A binder for this site on the mannose/fructose/sorbose PTS transporter subunit IIA has to deal with two kinds of surface at once. Exposed methionine, leucine and isoleucine side chains lie close to acidic residues, whose carboxylates are costly to take out of water. All the structures and binding effects described here come from computation, not from measurement.

The target sequence: MECFIMVVAHGRLANEFLATLDMLIGQQIDISAIDFMPGENLECLIKKLDKPVKAVDLAIPILFIVDMVSGSPFNACSFYVKNRKQTKLVAGANIPMLVNLLMDRDDVENIEELSEMAMTTGRNAIKNL

The starting binder, 63 residues long: PSMIQKILQKTIHELTIELRQVHRADRANPGDKKIEARIEDLLATMRILKKKLLEEKVKEYMN

Folding the sequences together gives this model.
Amino acid sequence: MECFIMVVAHGRLANEFLATLDMLIGQQIDISAIDFMPGENLECLIKKLDKPVKAVDLAIPILFIVDMVSGSPFNACSFYVKNRKQTKLVAGANIPMLVNLLMDRDDVENIEELSEMAMTTGRNAIKNL
Amino acid sequence: PSMIQKILQKTIHELTIELRQVHRADRANPGDKKIEARIEDLLATMRILKKKLLEEKVKEYMN
Repeated sequence: MECFIMVVAHGRLANEFLATLDMLIGQQIDISAIDFMPGENLECLIKKLDKPVKAVDLAIPILFIVDMVSGSPFNACSFYVKNRKQTKLVAGANIPMLVNLLMDRDDVENIEELSEMAMTTGRNAIKNL
Repeated sequence: PSMIQKILQKTIHELTIELRQVHRADRANPGDKKIEARIEDLLATMRILKKKLLEEKVKEYMN
């Protein structure tokens, strides 16, 4: 399916995720990183998200990927999930989750299935040896 | 990355851009069989290239 992925995380993590994805699988489109930096608050982060979110055609679903359940990245993205149709949020990002999303999102039929795939692949990548 | 990995990554990237354009055309022309067939061809080609990219990564250590 056509979709847009927005990675939103504390510090520089969101941009470092995209840099690592570029290293592993090459340049990707329809993905953005938004960093929540020291000294910013929730209102600042919502303002940072506004332009990127509005730039996505309303017919195109958005999947928000955040680092952790609590904090401003999660809360800011939750606001958009409540106020925009075809929007989902997955917290607890890791590299295998993002790689799988980018390699397989074109074969998924809807945003609900895409969010389930992200959760499943992220969890399955965590191993105890 | 190896030369073959760079070629695969670039080709997949270019096909992804084309697929986005074809999806836009499909939304504008619902039910057009030529557009639907093009989507299927792009997806099939991309699956083959993505599989090959993963195989090349197993053969070569990335860093």

The binder lays two helices across the site. Helix 1 runs along the target's stretch from Ile25 to Asp30 and reaches its Glu2 and Asp106, while helix 2 faces the target's Leu24, Met103, Asp106 and Asp107. Each trial modifies the best design so far, which I call the reference, and is judged against it.

Trial 1 makes Thr16→Ile in helix 1, where the threonine rests against the target's Ile29. The variant is predicted to lose affinity, so the threonine stays. It cannot be placed on the target with confidence, and I can only suggest that isoleucine is too bulky for this spot.

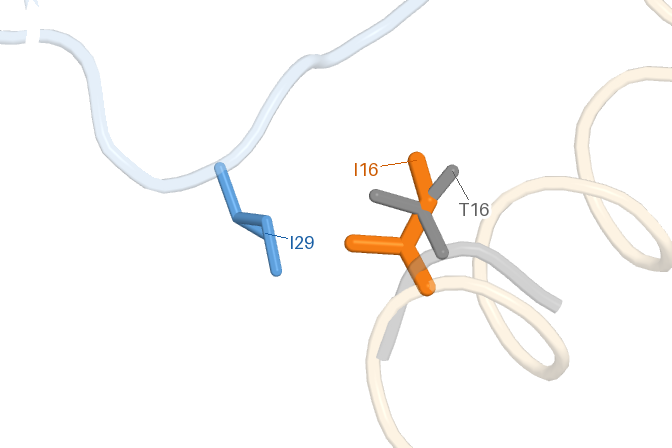
Thr16→Ile beside the target's Ile29, with the old side chain in gray, the new one in orange and the target in blue. In every panel, a dashed line is a polar contact in that particular model; the description keeps to bonds found in a majority of the models.

Trial 2 makes Leu54→Arg in helix 2, replacing a leucine with no consistent target contact. The change is expected to make the binder tighter, and this variant becomes the reference. Arg54 forms a salt bridge with the target's Asp104, hydrogen-bonds to its Asn100 and lies against its Met103. Arginine probably suits this mixed patch because its long stem covers the methionine while its charged tip reaches the polar groups.

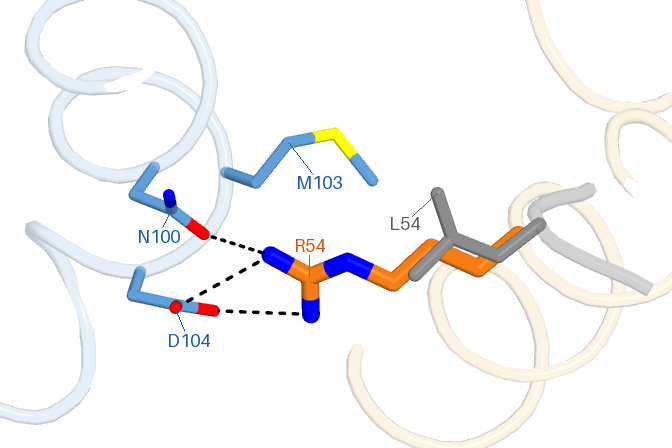
Leu54→Arg with the target's Asn100, Met103 and Asp104.

Trial 3 combines Leu43→Asn + Arg47→His in helix 2. The leucine touches the target's Asp106, and the arginine lies along its Asp107 in a salt bridge. Together the changes decrease the computed affinity, and neither is kept. No reliable binding geometry emerges. Losing the charge pair is a plausible cost, but I cannot separate that from losing the leucine.

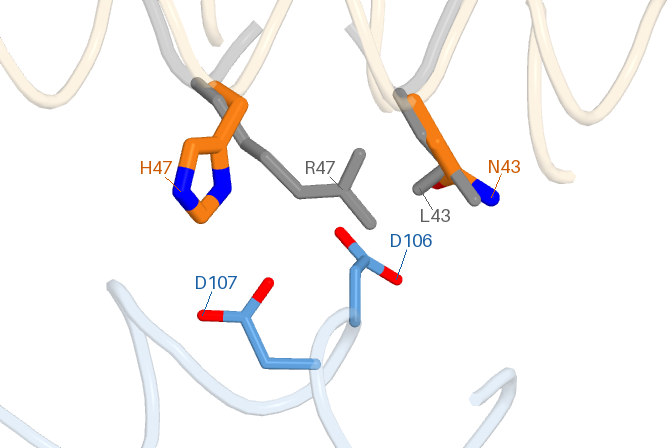
Leu43→Asn + Arg47→His near the target's Asp106 and Asp107.

Trial 4 makes Lys50→Arg in helix 2. The lysine leans on the target's Met103, hydrogen-bonds to that residue's backbone and pairs with the target's Asp106. Incorporating arginine is predicted to reduce affinity sharply, so Lys50 stays. The modelled placement is uncertain, but since the charge is preserved, I suspect shape: a broad guanidinium group may not fit where a compact ammonium group serves both partners.

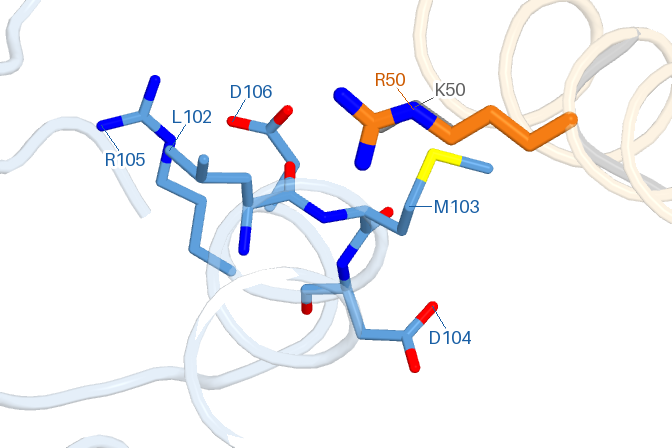
Lys50→Arg, overlaid on the reference pose, with the target's Leu102 through Asp106.

Trial 5 makes Leu19→Asn, at a helix 1 position that sits against the target's Asp106. Checked in silico, it looks like a downgrade and is set aside. Asn19 only grazes that aspartate, and the binder's His23 loses contact with the target's Glu2. The leucine's nonpolar bulk may help seat this part of the helix.

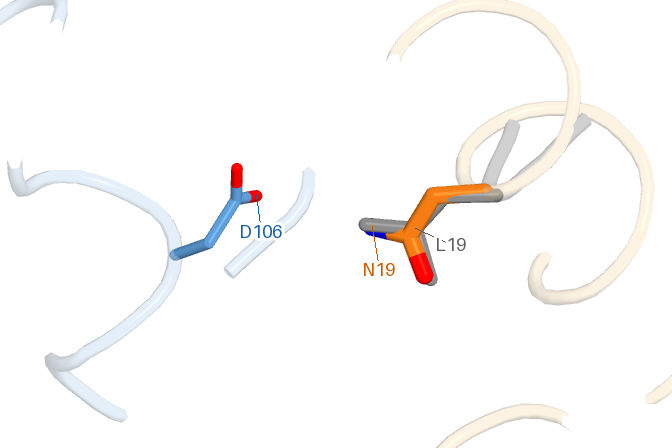
Leu19→Asn next to the target's Asp106.

Trial 6 combines His23→Ser + Lys50→Arg. The histidine, in helix 1, touches the target's Glu2, while the lysine holds its Met103 and Asp106. This variant loses a great deal of predicted affinity and is dropped. There is no trustworthy complex to inspect, and because Lys50→Arg alone is already so damaging, we learn little about the serine.

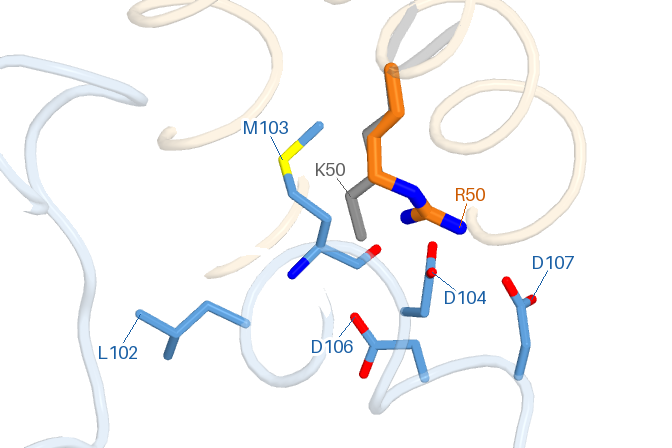
Lys50→Arg in the double variant, overlaid on the reference pose, with the target's Met103, Asp104, Asp106 and Asp107.

Trial 7 makes Arg20→Asp in helix 1. In the reference, this arginine lies against the target's Glu2 and Asp30 and forms salt bridges with both. The change is expected to make the binder far looser, so Arg20 stays. The variant finds no well-defined position, but repulsion is the natural explanation, since a negative charge now stands where a positive one linked two carboxylates.

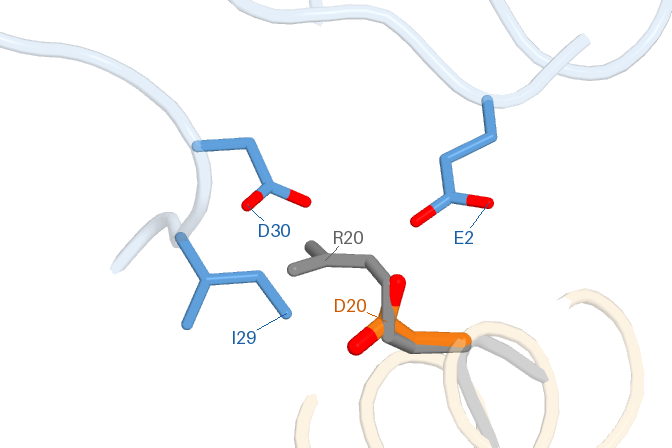
Arg20→Asp, overlaid on the reference pose, with the target's Glu2, Ile29 and Asp30.

Trial 8 combines His23→Trp + Met46→Leu. The histidine contacts the target's Glu2, and the methionine, in helix 2, just brushes its Asp106. The pair increases the modelled affinity, and both changes enter the reference. Trp23 spreads over the target's Met1, Glu2 and Asp106, and the binder's Arg24 gains a salt bridge to that glutamate. Leu46 remains as peripheral as the methionine. The broad indole ring offers a plausible explanation, but neither change is tested alone, so the credit belongs to the pair.

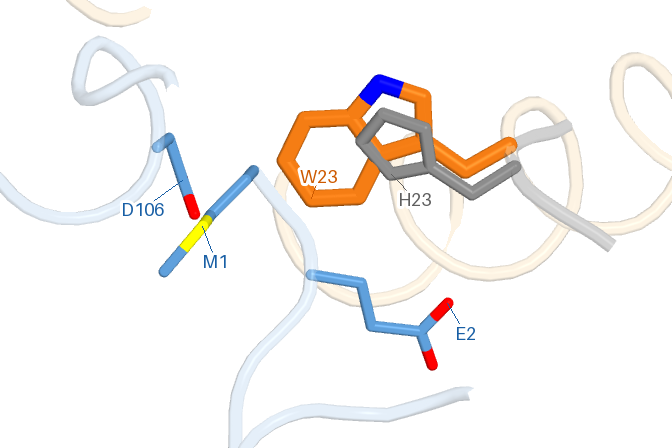
His23→Trp with the target's Met1, Glu2 and Asp106.

Trial 9 makes Arg27→Tyr, replacing a helix 1 arginine that pairs with the target's Glu2. Incorporating tyrosine is predicted to cut affinity severely, and the arginine is retained. The binding geometry becomes doubtful. A neutral ring cannot replace a salt bridge, so I infer that this charge matters even with other arginines nearby.

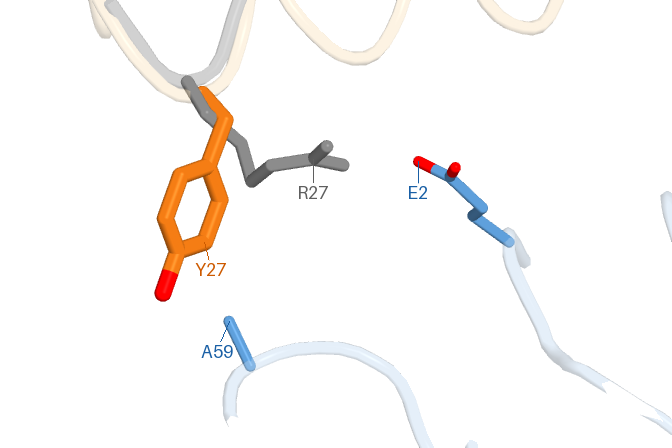
Arg27→Tyr, overlaid on the reference pose, with the target's Glu2 and Ala59.

Trial 10 makes Lys57→Ile in helix 2, where the lysine hydrogen-bonds to the backbone of the target's Leu24. In silico this looks like an upgrade, and it is carried forward. Ile57 nestles against that same leucine. The binder's Gln5 now hydrogen-bonds to the target backbone at Leu24, and its Gln9 at Met23 and Leu24, although its Arg47 loses packing against the target's Asp107. Isoleucine probably matches this greasy patch better while leaving the backbone available to the glutamines.

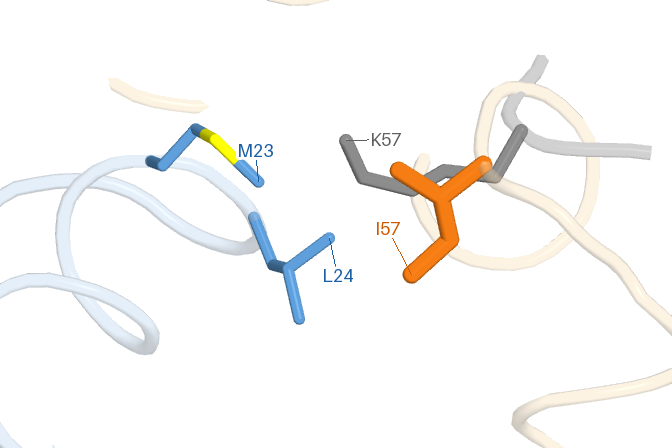
Lys57→Ile beside the target's Met23 and Leu24.

Trial 11 makes His13→Leu in helix 1. The histidine lies against the target's Gln27 and hydrogen-bonds to its backbone. The variant keeps about the same predicted affinity, so the reference stands. Leu13 preserves the packing without the hydrogen bond, which suggests that the bond adds little net stability.

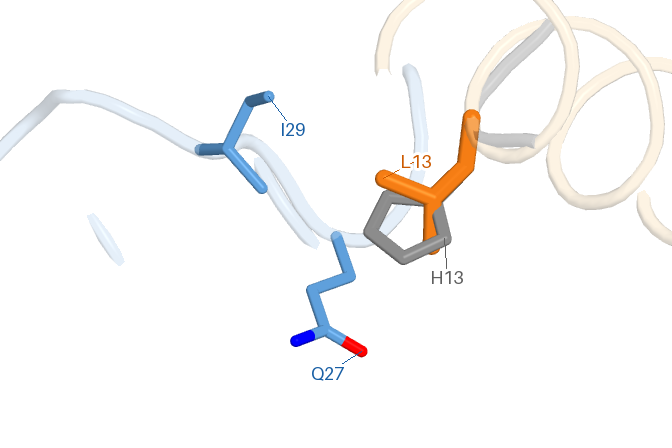
His13→Leu with the target's Gln27 and Ile29.

Trial 12 makes Leu53→Lys, at a helix 2 position touching the target's Ile25 and Met103. The change is expected to loosen binding and is not kept. Lys53 still meets both residues and adds a hydrogen bond to the Ile25 backbone, while the binder's Arg47 regains its packing. However, the binder's Gln5 and Gln9 lose their bonds to the target backbone. That loss, along with the cost of putting a charge between nonpolar side chains, probably outweighs the gains.

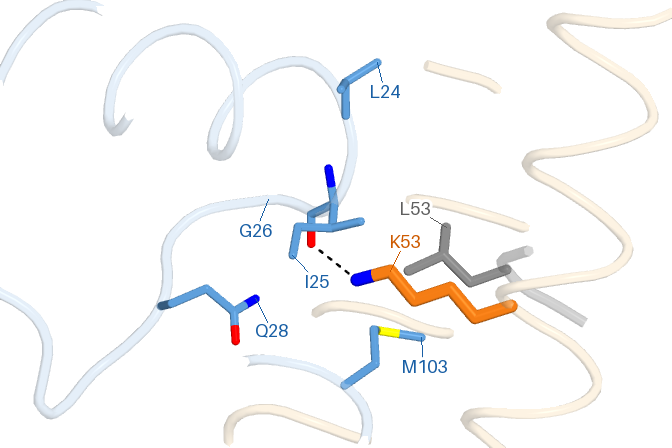
Leu53→Lys among the target's Leu24, Ile25, Gly26, Gln28 and Met103.

Trial 13 makes Arg54→Ala, at the arginine that engages the target's Asn100, Met103 and Asp104. The change decreases the computed affinity, so Arg54 remains. Alanine makes no lasting contact, just like the original leucine, which supports the idea that this position needs both reach and a polar tip.

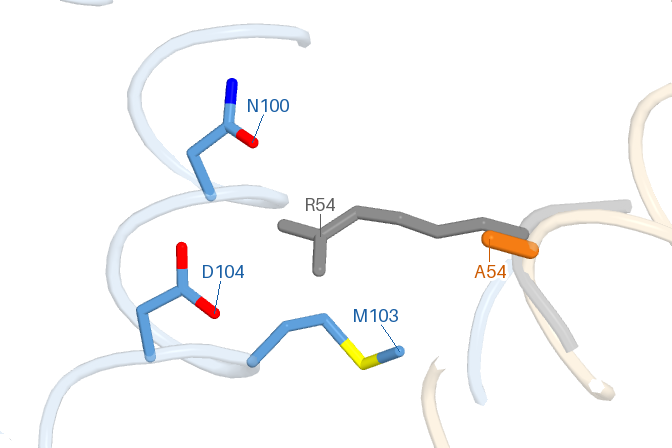
Arg54→Ala with the target's Asn100, Met103 and Asp104.

Trial 14 makes Gln9→Leu in helix 1. The glutamine covers the target's Ile25 and Gly26 and hydrogen-bonds to its backbone at Met23 and Leu24. Incorporating leucine is predicted to reduce affinity, and the reference is unchanged. Leu9 keeps the packing but cannot make those bonds. Elsewhere in the binder, Gln5 loses its hydrogen bond, and Ile17 and Leu53 come away from the target's Ile29 and Ile25, respectively. The amide seems to help hold the neighbouring contacts in register.

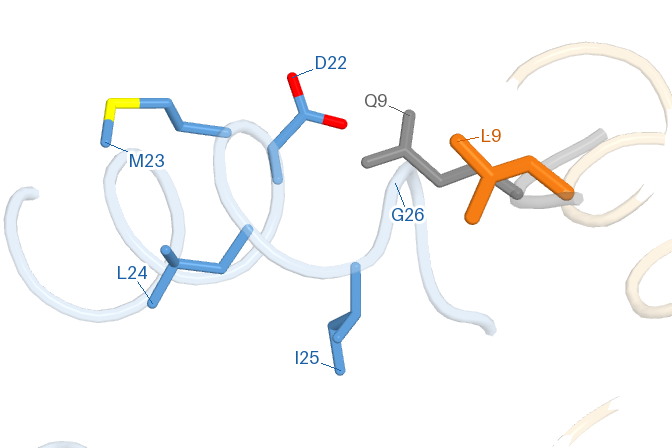
Gln9→Leu alongside the target's Asp22 through Gly26.

Trial 15 makes Gln9→Pro, replacing the same glutamine along the target's Met23 to Gly26. The calculation shows a downgrade, so Gln9 stays. Proline scarcely reaches the target's Ile25 and Gly26, and the binder's Gln5 again loses its hydrogen bond. The missing amide is the likely common cause, and proline may also strain the helix.

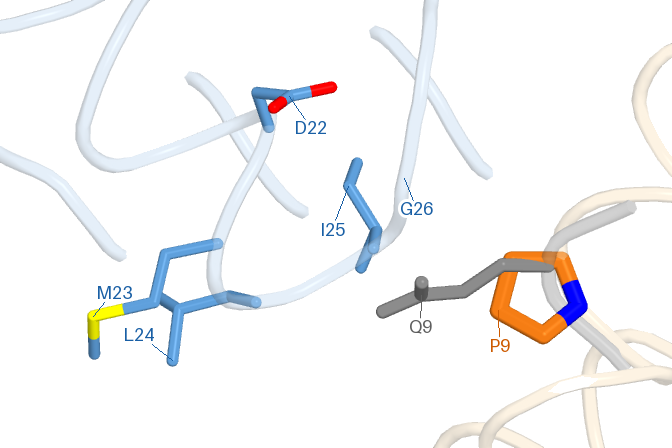
Gln9→Pro alongside the target's Asp22 through Gly26.

Trial 16 makes Gln5→Leu, early in helix 1, where the glutamine hydrogen-bonds to the backbone of the target's Leu24. The variant gains predicted affinity and becomes the reference. Leu5 makes only glancing contact with that residue, so the interface does not explain the gain. Leucine's preference for helices might contribute.

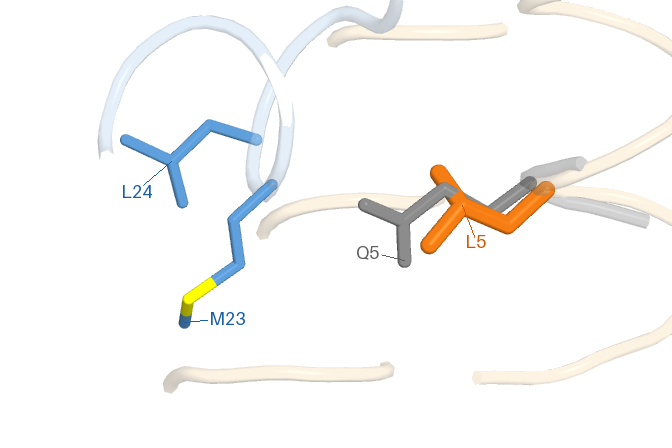
Gln5→Leu near the target's Met23 and Leu24.

Trial 17 combines His13→Leu + Thr16→Val in helix 1. The histidine touches and hydrogen-bonds to the target's Gln27, and the threonine meets its Ile29. The pair is expected to leave the binder neither tighter nor looser, and is not adopted. Both new side chains keep their packing partners, though the bond to the target's Gln27 goes, as does the one from the binder's Gln9 to the target's Met23. Valine is close to threonine in size, which fits the idea that isoleucine's difficulty is bulk.

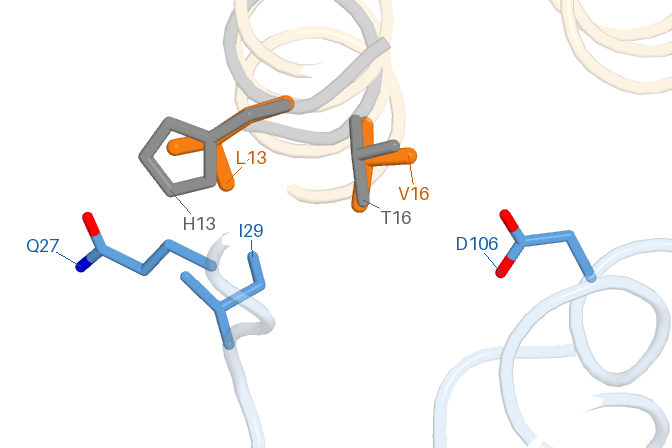
His13→Leu + Thr16→Val with the target's Gln27, Ile29 and Asp106.

The best design of the series is the one from trial 16. It carries Gln5→Leu + His23→Trp + Met46→Leu + Leu54→Arg + Lys57→Ile, has a confidently modelled interface, and is predicted to bind far better than the start.

Its sequence: PSMILKILQKTIHELTIELRQVWRADRANPGDKKIEARIEDLLATLRILKKKLREEIVKEYMN

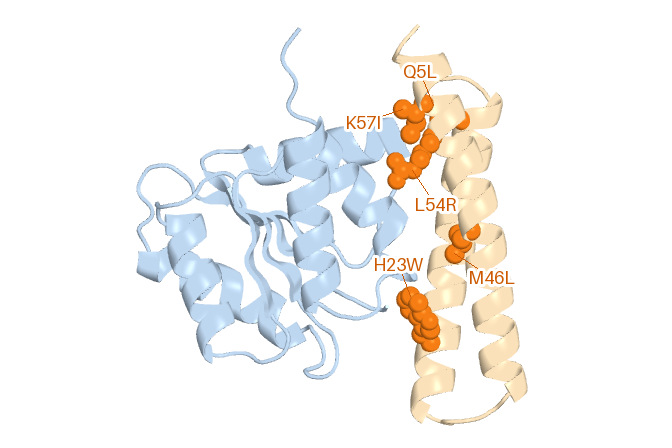
The whole final complex, with the target in pale blue, the binder in pale orange and the side chains that differ from the start as orange spheres.

For this target, the predictions favor a binder that meets the acidic residues with well-placed positive charges. On helix 1, that means Arg20 for the target's Asp30 and neighbouring carboxylates, and Arg27, supported by Arg24, for its Glu2. On helix 2, it means Arg47 for the target's Asp107, Arg54 for its Asp104, and specifically lysine at position 50 for its Asp106 and Met103 backbone.

Around those charges, the models favor nonpolar packing from the binder's Leu19, Leu53 and Ile57, and a glutamine at position 9 to hold the target's exposed backbone. Leucine is also preferred at binder position 5, while Trp23, Leu43, Leu46 and Arg47 are supported only by paired changes. Binder position 13 accepts histidine or leucine, and position 16 appears to want something as small as threonine or valine. The changes to avoid are those that remove or reverse the binder's interface salt bridges to the acidic patches, put arginine at 50, bring a polar side chain to 19 or a charge to 53, or take the amide away from 9.